Mutating a minibinder against a DUF4440 domain-containing protein

The target is a DUF4440 domain-containing protein from Actinomycetes.

Target sequence: MADEAGAHPESQGRDHESDHARLTAAAADWAAAIVSDDSERIARFMADDWVMVSATGVSSREQFLSYVRSGDLTHSAMDLVGPPRIRVYGDTAVFTGRVTNTAHYRGSRFDADEWTTDVFMRRDGRWLCVLSHITAAAPD

Starting binder: GKEELEKEAEKLRKEAKELKKKIDEAAAAGDDKKAKALARELFLKYVRVVKKALAEDLAEIGDPFFKEAKKLGNEYGLRHLMNFR

Here is the predicted structure of the unmutated complex.
């Protein structure tokens, strides 16, 4: 059932802490889904209107899922480096973290180290990602 | 579709020829910033077509551009801009 607006302040504080845990779990489970190369599992974390923003512009949910379904793109690792920054604003949350990943595209390996921001919205009692934005991390 | 993607690929081949010429001219002039900026422009054009071809299950049309993108990325330090999520 949808959360009640105007919940008691103490209840909101506990909901905020619970939301951080839920968002952390959702991000980890989504990364695991990506590494599983299971497009249906991956899709469960993504809102219908999800987009990715990257150096090549804005791309759609269907574009990404098509990459996975074709079998031409796989991921063998995806890891959060250090703690994320999470901010919850009611039914919207901003999850920012440094993420490394290893992708394989048609016989070529790509290692990435990126600052990512995932914007989540609570829809039907679940946190779904509506936007991901990535930028390459500067070399250490 | 396939026909539209092939038109896009042909257009990119023509654009790439002109951009490569400009990259070579900037490099020969010692203008490394300009050469890298132009290389980044071409690199991203290649990657966009590769991603479009992949999304349409026509990755083989993108493969020649993927090979060119890898070369440019290695030469100009642009590999960090090729991302697959």
């Amino acid at each position: 059932m949808a959360d009640e607006a105007g919940a008691h302040p103490e209840s909101q504080g506990r909901d905020h802490e619970s939301d951080h845990a839920r968002l952390t779990a959702a991000a980890a489970d989504w990364a695991a889904a990506i590494v599983s190369d299971d497009s249906e599992r991956i899709a469960r974390f993504m809102a219908d209107d999800w987009v990715m923003v990257s150096a090549t512009g804005v791309s759609s949910r269907e574009q990404f899922l098509s990459y996975v379904r074709s079998g031409d793109l796989t991921h063998s690792a995806m890891d959060l480096v250090g703690p994320p920054r999470i901010r919850v604003y009611g039914d919207t949350a901003v999850f920012t973290g440094r993420v490394t990943n290893t992708a394989h595209y048609r016989g070529s390996r790509f290692d990435a180290d990126e600052w990512t921001t995932d914007v989540f919205m609570r829809r039907d009692g679940r946190w779904l990602c509506v936007l991901s934005h990535i930028t390459a991390a500067a070399p250490d | 579709g396939k026909e539209e993607l092939e038109k896009e690929a042909e257009k990119l081949r023509k654009e790439a020829k002109e951009l490569k010429k400009k990259i070579d001219e900037a490099a020969a002039a010692g203008d490394d910033k300009k050469a890298k900026a132009l290389a980044r422009e071409l690199f991203l054009k290649y990657v966009r077509v590769v991603k479009k071809a992949l999304a349409e299950d026509l990755a083989e049309i993108g493969d020649p551009f993927f090979k060119e993108a890898k070369k440019l990325g290695n030469e100009y330090g642009l590999r960090h801009l090729m991302n697959f999520r």

Every structure and outcome here reflects a computed view of the interface, with nothing measured at the bench.

The A55E variant of the starting binder is predicted to be a far weaker binder than its parent. The alanine, on helix 2, rests against target Q63 and Y67, and with glutamate there the binder has no reliable placement. A long, charged side chain may be hard to fit in this setting, but there are no new contacts to confirm that.

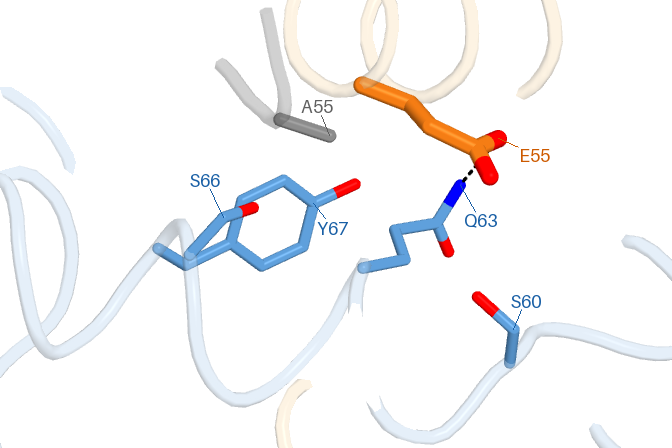
A55E beside target S60, Q63, S66 and Y67, with the old side chain gray, the new one orange and target residues blue. Dashes in these pictures mark polar contacts in a single prediction; the text counts only contacts that most of the models share.

Making L81M and F84D together hurts predicted binding. On helix 4, M81 sits more snugly against target A55 than the leucine does. In the C-terminal tail, however, F84 lies against target L73, Y105 and F110, and aspartate leaves that patch and only brushes other residues. Binder L44 and R48 also let go of target A55 and T56. Trading an aromatic ring for a charge at a hydrophobic site is the likelier cause.

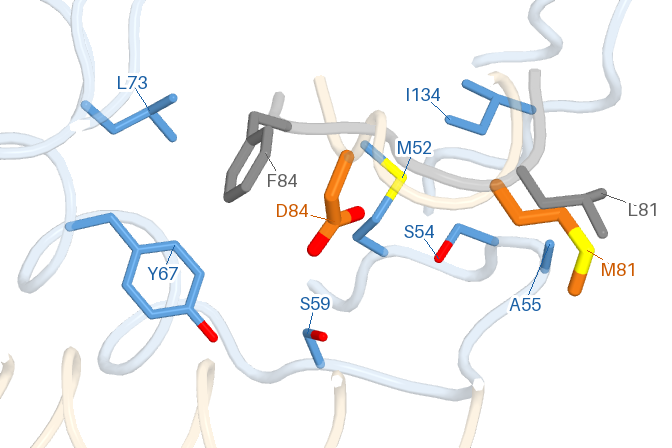
F84D and L81M among target residues including M52, S54, A55, Y67 and L73.

For the variant with V50F, A59D and F84M, binding is expected to deteriorate. F50, on helix 2, keeps the valine's contact with target Y105, and M84 reaches the same patch as the phenylalanine. On helix 3, D59 turns simple packing against target R106 into a salt bridge, but comes close to the like charge of target D72. Binder R48 and K51 lose their hydrogen bonds to target T56. The cost cannot be assigned to one mutation.

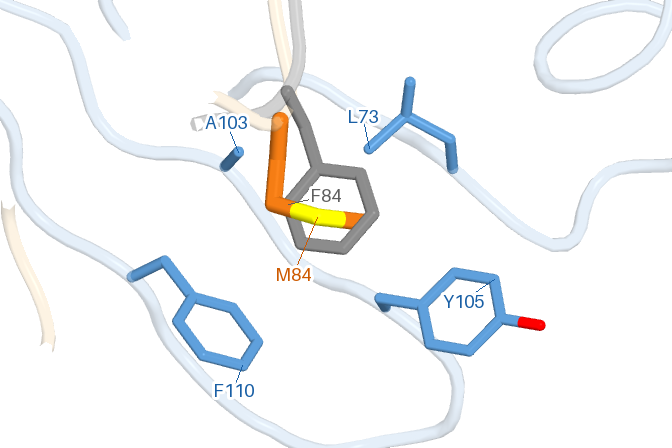
F84M with target L73, A103, Y105 and F110.

The binder bearing A55E, D57I and N83T is modelled as sticking far worse than the parent. In principle, D57I removes a loop charge that sits unfavorably near target D72, while the other mutations alter side chains touching target Q63, Y67 and I134. No credible complex emerges, so contacts cannot explain the drop, and the starting design remains the parent.

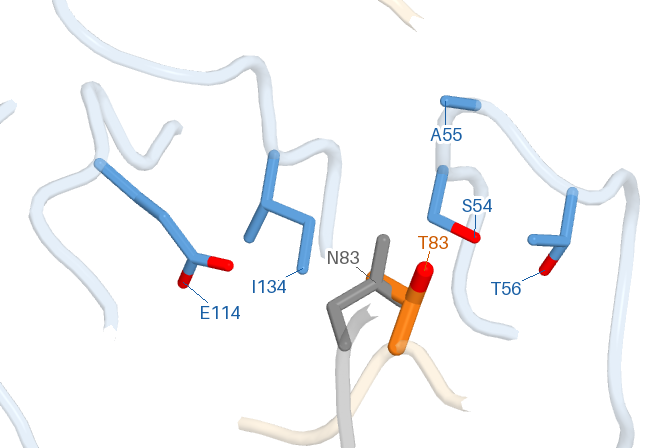
N83T with target S54, A55, T56, E114 and I134.

The variant combining V50F, A55E and R79K is a stronger predicted binder and becomes the parent. F50 stays on target Y105, and E55 now hydrogen bonds to target S60 and Q63. On helix 4, where R79 only grazes target R109, K79 hydrogen bonds to its backbone and leans on target F110. The backbone of binder R85 gains a hydrogen bond to target H75, while those from helix 2 to target T56 go. A55E is very costly alone, so its effect evidently depends on the accompanying mutations, perhaps through a shift in how the binder sits.

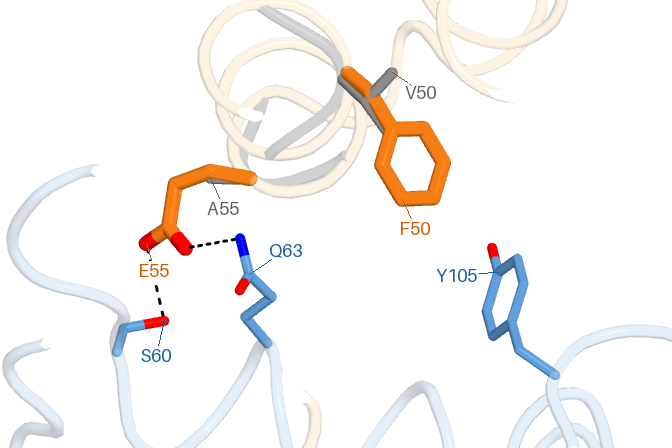
A55E and V50F with target S60, Q63 and Y105, the old binder laid onto the new pose.

Adding D63E and N83T helps predicted binding, and both are carried forward. On helix 3, E63 preserves the aspartate's salt bridge to target R106. In the tail, T83 gives up the asparagine's hydrogen bond to target E114, keeps target S54 and I134, and adds M52. Threonine's methyl group may suit that largely nonpolar spot, though glutamate's longer reach could matter too.

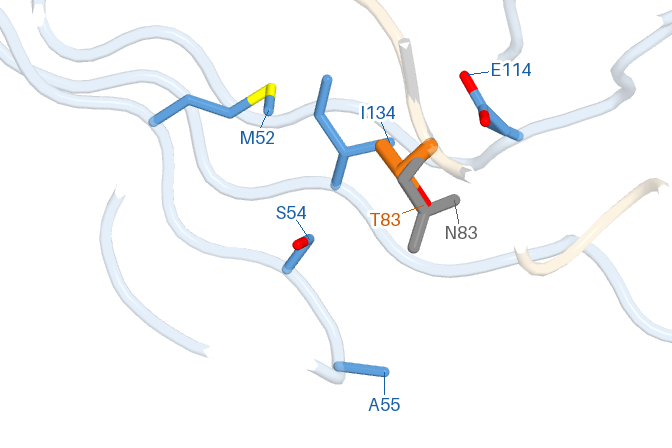
N83T with target M52, S54, A55, E114 and I134.

With L54K, computed binding persists essentially unchanged, and the parent stays. This helix 2 leucine touches target Q63, Y67 and Y105, and lysine retains Q63 and Y67. Its aliphatic stem presumably does much of the leucine's job.

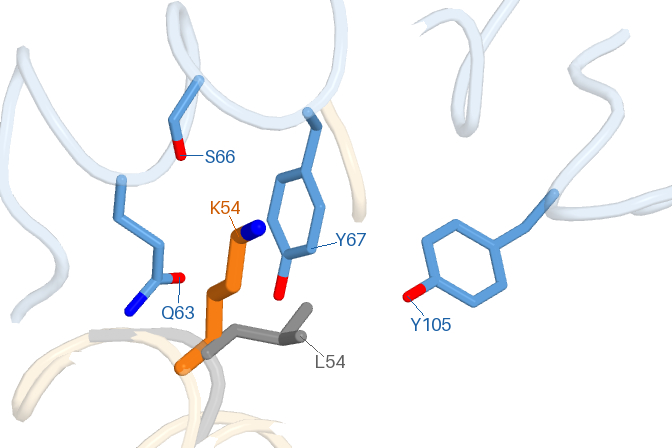
L54K with target Q63, S66, Y67 and Y105.

The binder bearing L54V, K79R and H80D is predicted to hold the target less well than the parent. The shorter valine keeps target Y67 but loses Q63 and Y105, and neighboring binder E55 loses its hydrogen bond to the backbone of target S60. R79 reproduces the lysine's contacts, while D80 settles against target A136, which the histidine only skims. Thinner packing at 54 could contribute, as could a new negative charge near target D111 and E114.

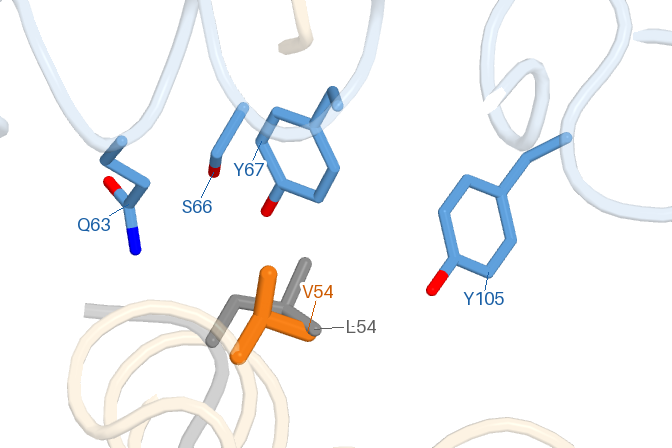
L54V with target Q63, S66, Y67 and Y105.

The variant with L54A, K70E and T83N is about level with the parent in predicted binding and is not kept. Even alanine at 54 reaches target Q63 and Y67. On helix 3, E70 hydrogen bonds to target S108 as the lysine does, suggesting that the sign of the charge matters little there. N83 trades target M52 for the hydrogen bond to E114, although opposing effects could be cancelling among these mutations.

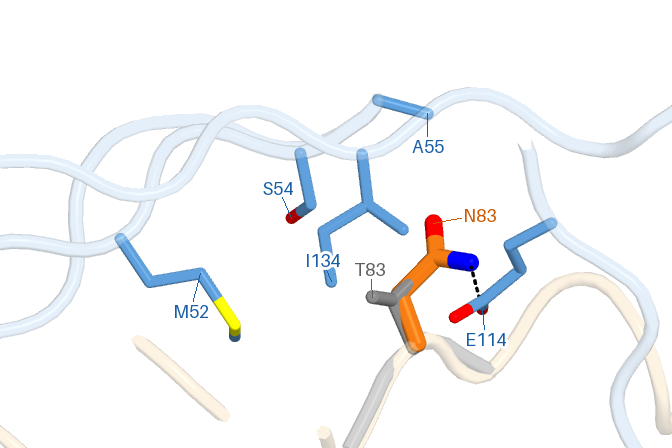
T83N with target M52, S54, A55, E114 and I134.

Together, R48K, L54M and E63I hurt predicted binding badly. In the parent these positions meet target T56, the surface around Y67, and R106, respectively, but the variant cannot be placed with any certainty. Isoleucine cannot form the salt bridge to target R106, which makes E63I a reasonable suspect, though it is not tested alone.

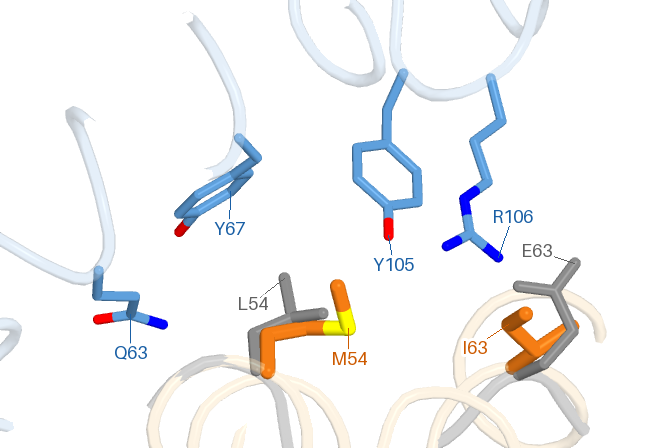
L54M and E63I with target Q63, Y67, Y105 and R106, the variant laid onto the earlier design's pose.

For the F50N variant, binding is expected to deteriorate sharply. Phenylalanine lies against target Y105, whereas asparagine hardly reaches it, and binder E55 loses its hold on the backbone of target S60. New contacts from binder K51 to target T56 and binder H80 to target A136 do not compensate. As a lone mutation, this shows that position 50 matters, probably because a small amide cannot cover the tyrosine ring.

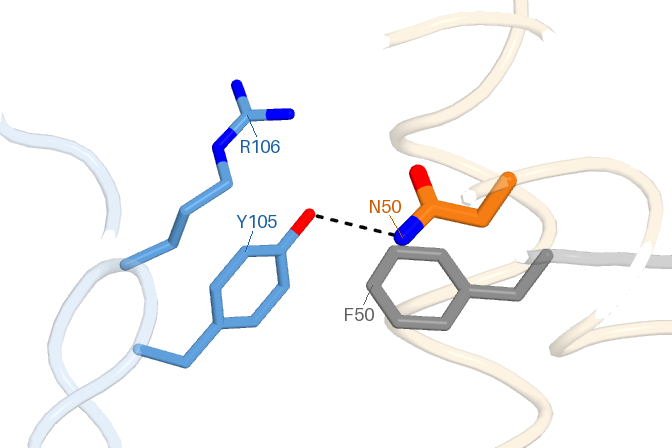
F50N with target Y105 and R106.

The binder bearing K70G, F84R and R85W is computed to stick far worse than the parent, and it finds no well-defined position on the target. In the parent, R85 lies against target W30, W50 and F64 and forms a salt bridge with D118, a pairing tryptophan cannot make. F84R brings charge to a hydrophobic patch, and K70G removes the side chain that reaches target S108 and may loosen helix 3. Any of these could be responsible.

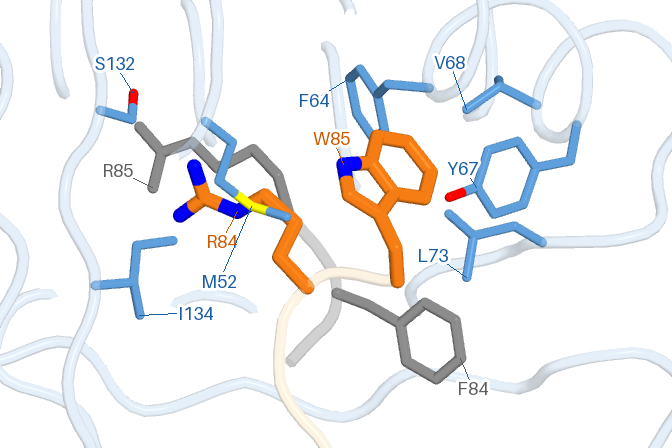
R85W and F84R near target M52, F64, Y67, L73 and I134, the variant laid onto the earlier design's pose.

The variant with V47A, F66G and F84I is a much weaker predicted binder, again without a trustworthy complex. The parent's V47 touches target T56, its F66 covers target Y105, S108 and F110 from helix 3, and its F84 meets the same aromatic pair from the tail. Removing both rings plausibly hollows out the hydrophobic center of the interface, although their separate shares are unknown.

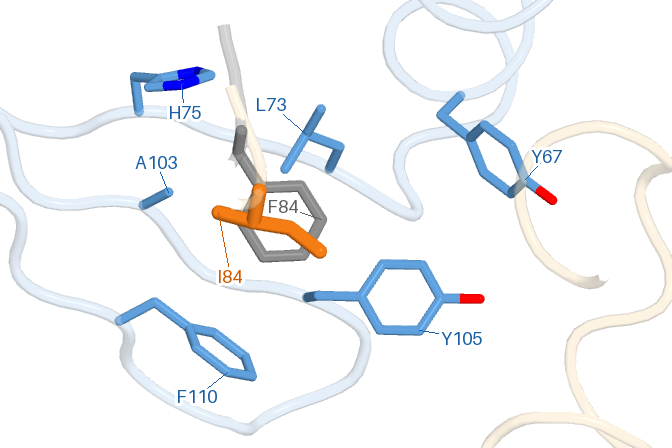
F84I with target Y67, L73, H75, A103, Y105 and F110.

The combination of F50T, K79R and T83L does heavy damage to predicted binding. T50 still touches target Y105, but has less nonpolar surface to offer. R79 keeps target F110 without the hydrogen bond to R109, and L83 moves off target M52 and S54 toward T135 and A136. Binder E55 also stops hydrogen bonding to target S60. The result agrees with F50N in suggesting that small polar residues suit position 50 poorly, but the other mutations may contribute.

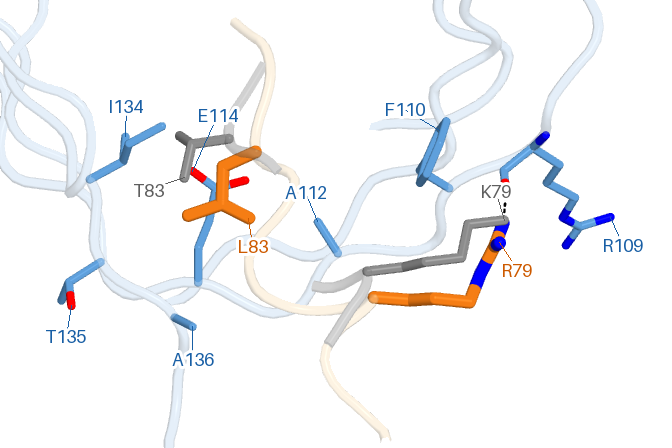
T83L and K79R with target residues including R109, F110, I134, T135 and A136.

With V47T, modelled binding stays about the same, and the valine is retained. Threonine has nearly the same shape and makes the same contact from helix 2 to target T56, so this spot seems to tolerate a hydroxyl.

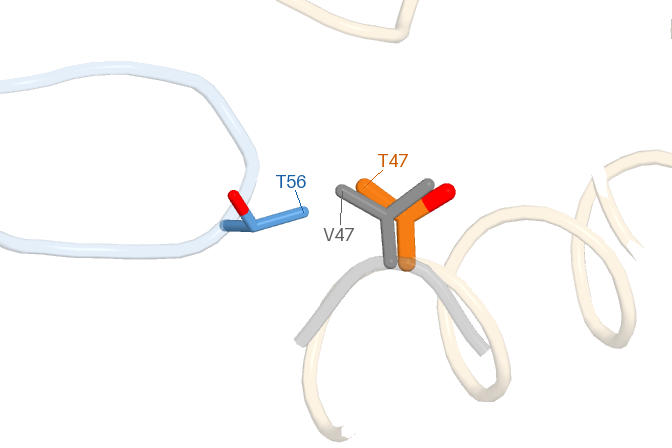
V47T with target T56.

The binder bearing I61A is predicted to stick better than the parent and replaces it. Neither side chain at this helix 3 position makes a lasting contact with the target. The gains appear next door, where binder A59 now rests on target Y67 and binder E60 forms a salt bridge with target R106. The effect looks indirect, with the smaller residue perhaps letting the start of the helix settle differently.

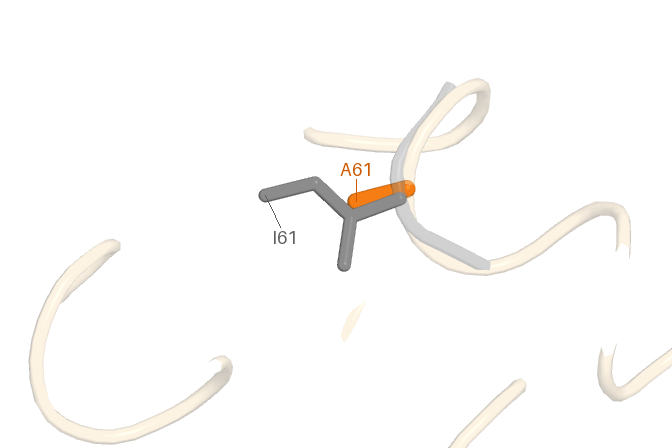
I61A, with no target residue close enough to be drawn.

The variant with A59L, K79Y and R85K is expected to bind far more weakly than this parent. L59 loses the alanine's contact with target Y67, and Y79 keeps target F110 but drops the hydrogen bond to R109. Binder E55 also loses its packing and backbone hydrogen bond with target S60. K85 preserves the arginine's aromatic neighbors and its salt bridge to target D118, so the contacts point more toward 59 and 79, without isolating either.

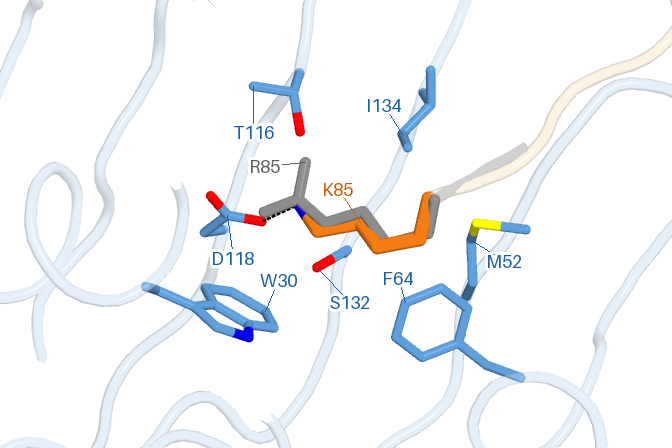
R85K with target residues including W30, M52, F64 and D118.

The best design is therefore the one carrying V50F, A55E, I61A, D63E, R79K and N83T. It is predicted to bind far better than the starting design, with a confidently modelled interface.

Final binder: GKEELEKEAEKLRKEAKELKKKIDEAAAAGDDKKAKALARELFLKYVRVFKKALEEDLAEAGEPFFKEAKKLGNEYGLKHLMTFR

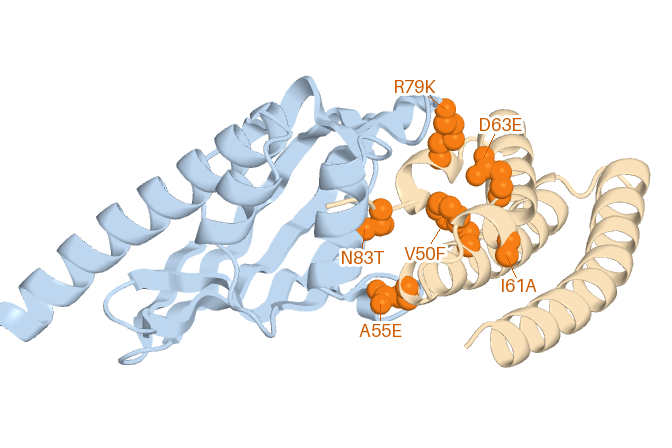
The whole final complex, with the target pale blue, the binder pale orange and side chains that differ from the start as orange spheres.

The predictions favor a binder that covers target Y105 and F110 with large nonpolar side chains, here F50, F66, M82 and F84. The evidence is cleanest at 50; every replacement of F66 or F84 also fares worse, but always alongside other mutations. In the tail, the favored design has a compact residue at 83 against target S54 and I134, and a long positive side chain at 85 that passes target aromatics to reach D118.

Around that center, the models favor acidic residues at binder 60 and 63 facing target R106, lysine at 79 for the backbone of target R109, and alanine over isoleucine at 61. Glutamate at 55, bonding to target S60, is favored only in designs that also carry F50 and K79. Binder positions 47, 54 and 70 accept some variation. The changes to avoid, on these predictions, are small polar residues at 50 and, less certainly, charge at 84, glycine in helix 3 and loss of the charges at 63 and 85.